Q: The target is a mitochondrial inner membrane protease subunit from Pancrustacea: MNRITNVRIYARKCVGPSMEPTIYSDNIVFAEHLSAQFQKIKRGDIIITQSPFNPKHNICKRVIAIPGDKVRKGFFSQIVPKGHVWLEGDNKYNSFDSWNYGPVPQGLIRGRVVCRIWPLSQIKLLTNSTKSNV

The starting nanobody, numbered sequentially, is: QVQLVESGGGLVQPGGRLRLSCAASGFIFSIGSIQWYRQSPGTERELVAAIYSLVGTTDYGDSVKGRFTISRDNAKTTVYLEMNSLKPEDTATYYCSAITEEGQYWGRGTQVTVSS

Modelled complex:
Amino acid sequence: MNRITNVRIYARKCVGPSMEPTIYSDNIVFAEHLSAQFQKIKRGDIIITQSPFNPKHNICKRVIAIPGDKVRKGFFSQIVPKGHVWLEGDNKYNSFDSWNYGPVPQGLIRGRVVCRIWPLSQIKLLTNSTKSNV
Amino acid sequence: QVQLVESGGGLVQPGGRLRLSCAASGFIFSIGSIQWYRQSPGTERELVAAIYSLVGTTDYGDSVKGRFTISRDNAKTTVYLEMNSLKPEDTATYYCSAITEEGQYWGRGTQVTVSS
């Protein structure tokens, strides 16, 4: 597509179970970095970001909350600060995410996941996926 | 490399109380959360309670809210589950789990039986 020449799309292997069943550990995804560059990350986007816990690692998570949103778990709640996002894995039982390290600065976000491309039997567009893929 | 050992299970009458312990060893600084799960025969494991490294935030399953309390010792090596007002429906094997960036670790479980 001619329109894509200004969009840097790159392939990335997602490792770990935290985005199951949306993205399995051996899946490969395409991601674009323009949404992160222009701070256009929206609630529901799947992103690749530098881990705030281990800066040498990139991780793949869903944006659950954006600045001004309130996140809640049990009796606890927190409002997401300006310049941050709240990240959670789709795997509710095995995710190391913002409930462990808090809100994540938007400057750590590397890109937005567009689609799952490997294995070929599991190709799926993920860009309109505030809908459940389970 | 995290090892977890549960203790404190047993037989108790309805309305009674128990305190479960989960002792963690190994790379405990890598633990982001400790979670208690339970499983009755023929059912899937269900989350009972969790304590997260983010300011010790806690969460509870709906069926145990107000009756169970999760807490952590000062050294962060042991996590407790205080179980009050126990019901026969709480009968299960209780498992401690540690979530790290590298993976999830499980203990062997401890049996809790609530019967009259």

A: All structures and binding outcomes here are predictions, not measurements.

Q: The first trial changes binder Thr57 to Arg and Asp59 to Ser. Is predicted affinity likely to rise or fall?

A: It is predicted to fall. In the starting design, these CDR2 residues meet the target: Thr57 rests against Phe76 and Trp99, and Asp59 forms a salt bridge with Lys73. The variant has no reliable pose. Adding positive charge and removing negative charge near a lysine may hurt, but neither change is tested alone.

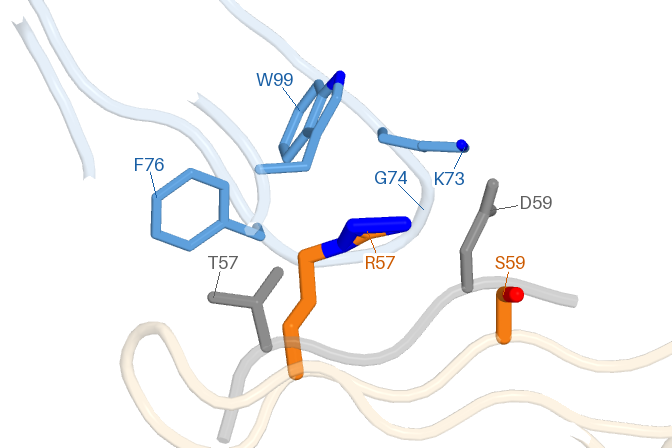
Thr57 to Arg and Asp59 to Ser near target Lys73, Phe76 and Trp99, with old side chains gray, new ones orange and target residues blue. These views use one predicted model apiece and draw its polar contacts as dashes; the description keeps to bonds found in a majority of the models.

Q: Is weaker binding predicted for Ile34 to Met in CDR1?

A: No, much better binding is predicted, and this becomes the current lead. Neither side chain touches the target consistently. Nearby, binder Ile31 gains contact with target Phe53, and hydrogen bonds to target Asn100 now come from Ser33 and the Ile31 backbone instead of Gly32. Methionine may act indirectly by repositioning the loop.

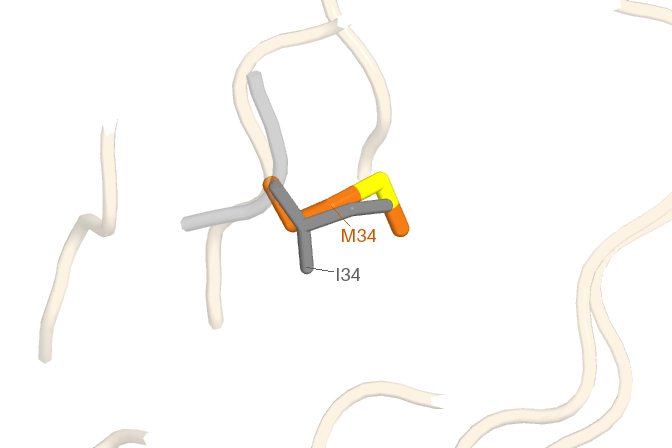
Ile34 to Met, with no target residue close enough to draw.

Q: How would you classify the effect of Tyr52 to Arg in CDR2?

A: Predicted binding decreases. Tyrosine lies against target Lys73 and Trp99. Arginine keeps Trp99, bonds to the Lys92 backbone and pairs with Asp97, but binder Ser53 and Thr57 lose their holds on target Asn100 and Phe76. The new salt bridge apparently cannot compensate.

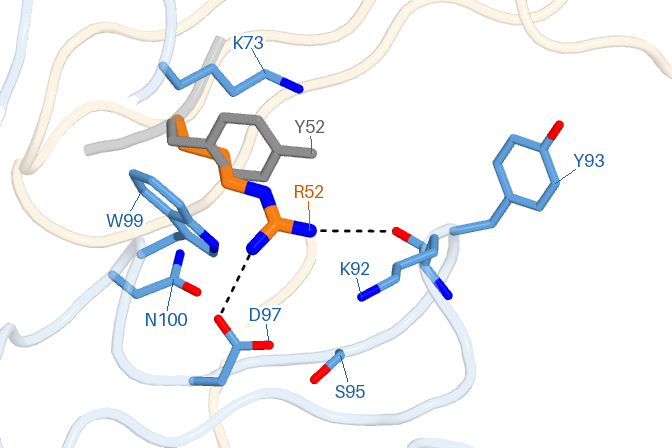
Tyr52 to Arg amid target Lys73, Lys92, Asp97 and Trp99.

Q: Is Ile99 to Asn, in CDR3, expected to gain or lose affinity?

A: It is expected to lose a great deal. Isoleucine sits against target Asn94 and Phe96, and the variant cannot be placed with confidence. A polar amide probably covers the phenylalanine ring poorly.

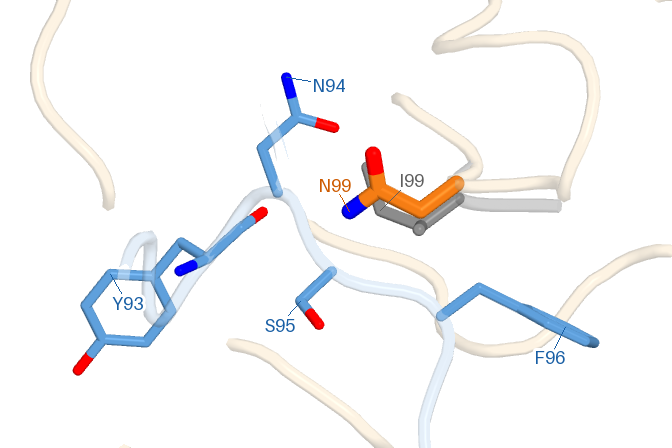
Ile99 to Asn, laid onto the earlier pose, beside target Asn94 and Phe96.

Q: Is Thr57 to Asn predicted to bind less well than the current lead?

A: Yes, weaker binding is expected. Threonine touches target Lys73 and Phe76, while asparagine finds no lasting partner. The pose shifts, separating binder Ala50 from target Tyr93 and binder Tyr52 from target Trp99. Threonine's methyl group may help seat the loop.

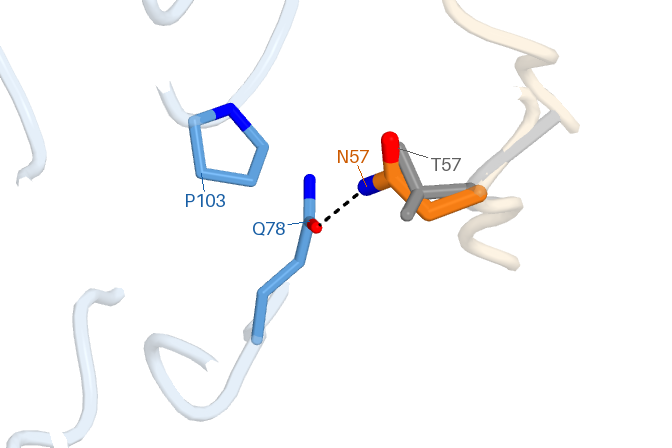
Thr57 to Asn, with the old binder laid onto the new pose, near target Gln78 and Pro103.

Q: Do Ser33 to Tyr and Gln104 to Thr together increase predicted binding, decrease it or leave it unchanged?

A: They sharply decrease predicted binding. In the current lead, Ser33 hydrogen-bonds to target Asn100, and Gln104 in CDR3 both bonds to and leans on target Asn94. No dependable pose emerges for the variant. Tyrosine may crowd the serine's site, though this trial cannot divide the blame.

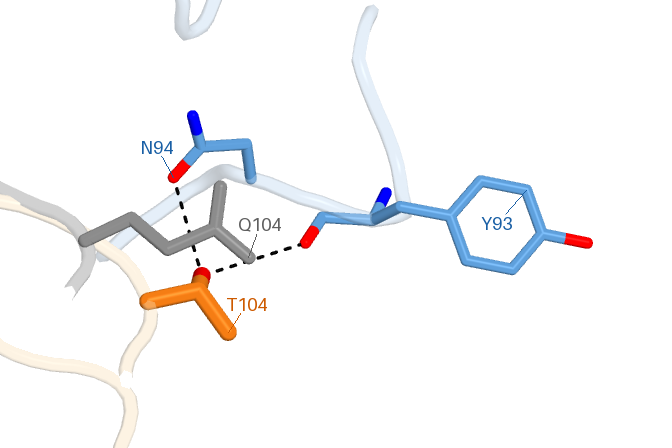
Gln104 to Thr beside target Tyr93 and Asn94.

Q: What is the expected effect on affinity of Gly32 to Asp with Tyr52 to Phe?

A: A large predicted loss, with no trustworthy pose. Gly32 only grazes target Phe96 and Asn100, so aspartate may bring charge and bulk into a tight space. Phenylalanine keeps the ring that meets target Lys73 and Trp99 but drops the hydroxyl. Either change could be responsible.

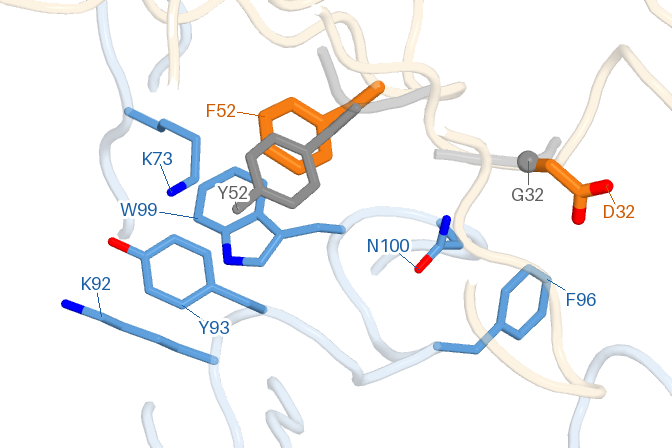
Tyr52 to Phe and Gly32 to Asp near target Lys73, Phe96, Trp99 and Asn100.

Q: Is weaker binding expected from Ser53 to Lys in CDR2?

A: Yes, it is predicted to weaken. Serine hydrogen-bonds to the target's Asn100 backbone, whereas lysine merely brushes Trp99 and Asn100. Binder Leu54 also loses target Trp86 and its backbone bond with Trp99, and binder Val55 leaves target Phe76. The long side chain seems to unseat its neighbors.

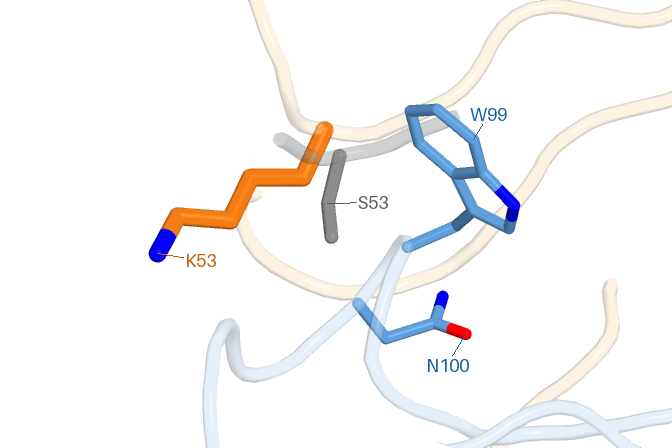
Ser53 to Lys beside target Trp99 and Asn100.

Q: How does Gln104 to Thr alone affect modelled binding?

A: Predicted binding decreases. Threonine still hydrogen-bonds to target Asn94 but no longer lies against it, probably because it is too short. The loss is smaller than with Ser33 to Tyr included, suggesting that the tyrosine adds its own cost.

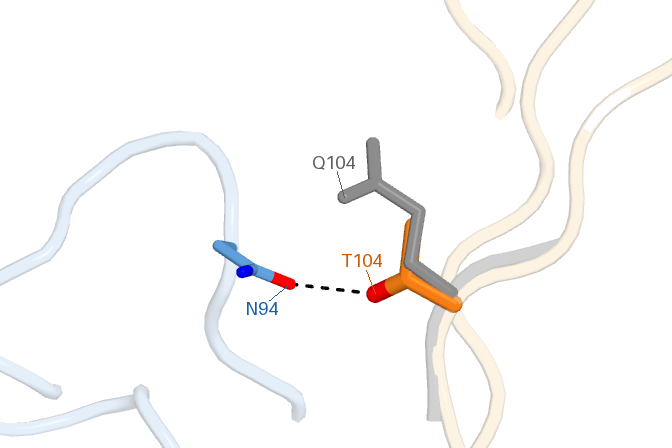
Gln104 to Thr beside target Asn94.

Q: Does Ile99 to Met stand to gain or lose predicted affinity?

A: It is predicted to lose heavily, and its placement is uncertain. Methionine is hydrophobic, yet like asparagine it cannot replace isoleucine against target Asn94 and Phe96. That suggests the compact, branched shape matters.

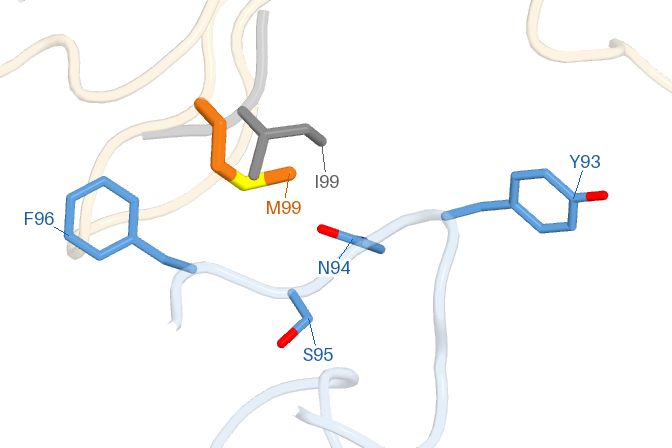
Ile99 to Met near target Asn94 and Phe96.

Q: Would Glu101 to Asp, in CDR3, be expected to bind less well?

A: Yes, weaker binding is predicted. Both side chains rest on target Phe53 and Phe96, but only glutamate hydrogen-bonds to Ser51. Aspartate has the same charge and probably lacks the reach.

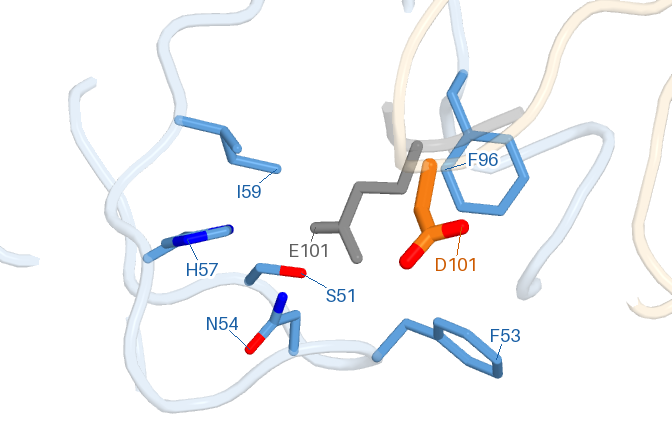
Glu101 to Asp among target Ser51, Phe53 and Phe96.

Q: How would you classify Gly32 to Lys with Thr100 to Ile?

A: As a large decrease in predicted binding. Both original residues skim target Phe96, and Gly32 also skims Asn100. The variant lacks a credible pose. Crowding is plausible, but these light contacts don't identify the cause.

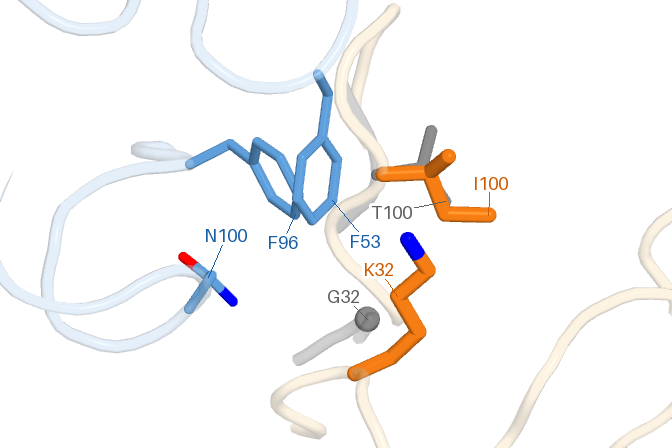
Gly32 to Lys and Thr100 to Ile near target Phe53, Phe96 and Asn100.

Q: Is Tyr52 to Leu predicted to raise or lower affinity?

A: It is predicted to lower it greatly, and no convincing pose is found. Leucine probably cannot match the broad, flat surface that tyrosine offers target Lys73 and Trp99.

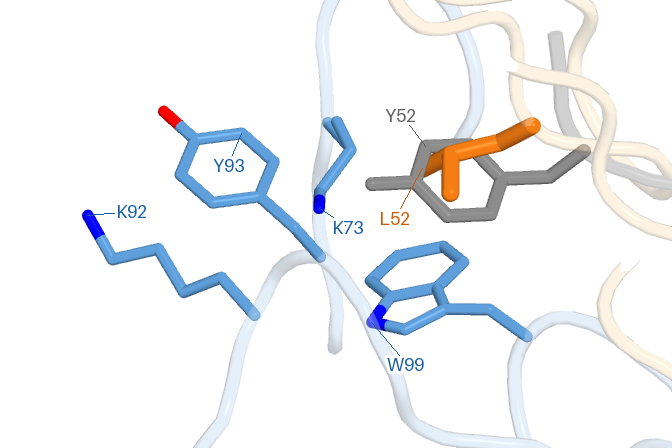
Tyr52 to Leu near target Lys73 and Trp99.

Q: Would weaker binding be expected from Leu54 to Ile in CDR2?

A: No, better binding is expected, and it becomes the current lead, keeping Met34. Both side chains nestle against target Phe76, Trp86 and Trp99, though the backbone bond to Trp99 disappears. Binder Thr57 gains target Trp99, while Val55 loses target Phe76 and Asp59 loses its bonds to target Lys92 and Tyr93. Isoleucine may fit the aromatic patch better, but the contacts don't clearly explain the gain.

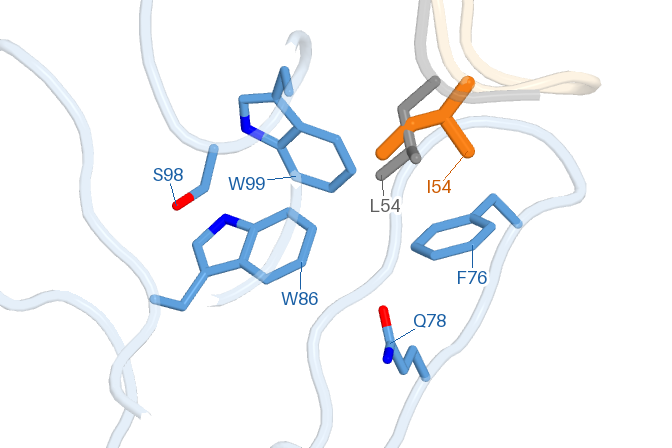
Leu54 to Ile against target Phe76, Trp86 and Trp99.

Q: What effect do Gly32 to Ala and Gln104 to Arg have together?

A: Predicted binding increases, and both join the current lead. Alanine only brushes target Asn100, no longer Phe96. Arginine lies along target Asn94 as glutamine does, but hydrogen-bonds to the Tyr93 backbone instead of Asn94. Its reach may help, as may a stiffer loop with alanine, but neither can be credited alone.

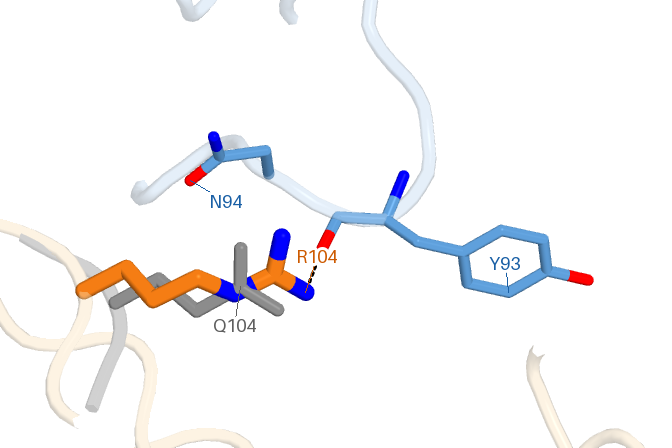
Gln104 to Arg beside target Tyr93 and Asn94.

Q: Is Tyr52 to Ile likely to gain or lose predicted affinity?

A: It is predicted to lose. Isoleucine still meets target Lys73 and Trp99, and binder Val55 gains target Phe76 and Trp99. However, binder Ile28 leaves target Phe53, Ile54 leaves target Phe76, and Ser53 loses its bond to the target's Trp99 backbone. Tyrosine's shape may help hold the surrounding loops in position.

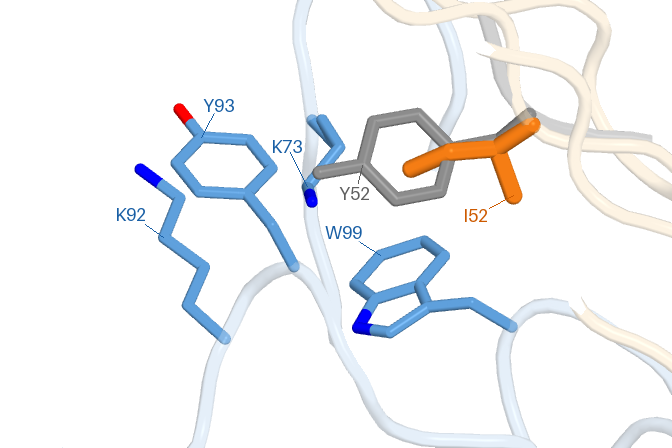
Tyr52 to Ile near target Lys73 and Trp99.

Q: Which design is best overall?

A: The one combining Ile34 to Met, Leu54 to Ile, Gly32 to Ala and Gln104 to Arg. It has a confidently modelled interface and is predicted to bind far better than the start: QVQLVESGGGLVQPGGRLRLSCAASGFIFSIASMQWYRQSPGTERELVAAIYSIVGTTDYGDSVKGRFTISRDNAKTTVYLEMNSLKPEDTATYYCSAITEEGRYWGRGTQVTVSS

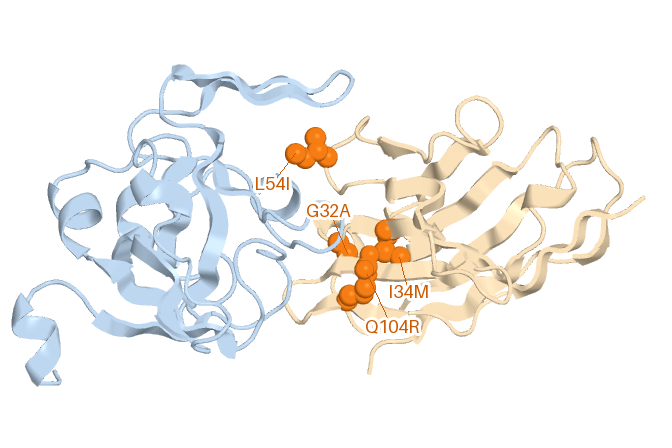
The final complex, with the target pale blue, the binder pale orange and the changed side chains as orange spheres.

Q: What does this target want from a binder?

A: The predictions favor close-fitting cover for its aromatic residues. Binder Tyr52 and Ile54 meet target Trp99, with Ile54 also on Phe76. Binder Ile99 covers target Phe96, Ile28 and Ile31 meet target Phe53, and Leu47 and Ala50 meet target Tyr93.

Around these, they favor polar groups of suitable length: small serines at binder positions 33 and 53 for target Asn100 and the Trp99 backbone, Thr57 and Asp59 by target Lys73, Glu101 reaching target Ser51, and a long side chain at binder 104 along target Asn94. Methionine is favored at binder 34 despite making no steady contact.

They disfavor replacing binder Tyr52 or Ile99, even with other hydrophobic residues, shortening positions 101 or 104, and putting asparagine at 57 or lysine at 53. Larger, charged residues at 32 and tyrosine at 33 also look risky, though those appear only in paired changes.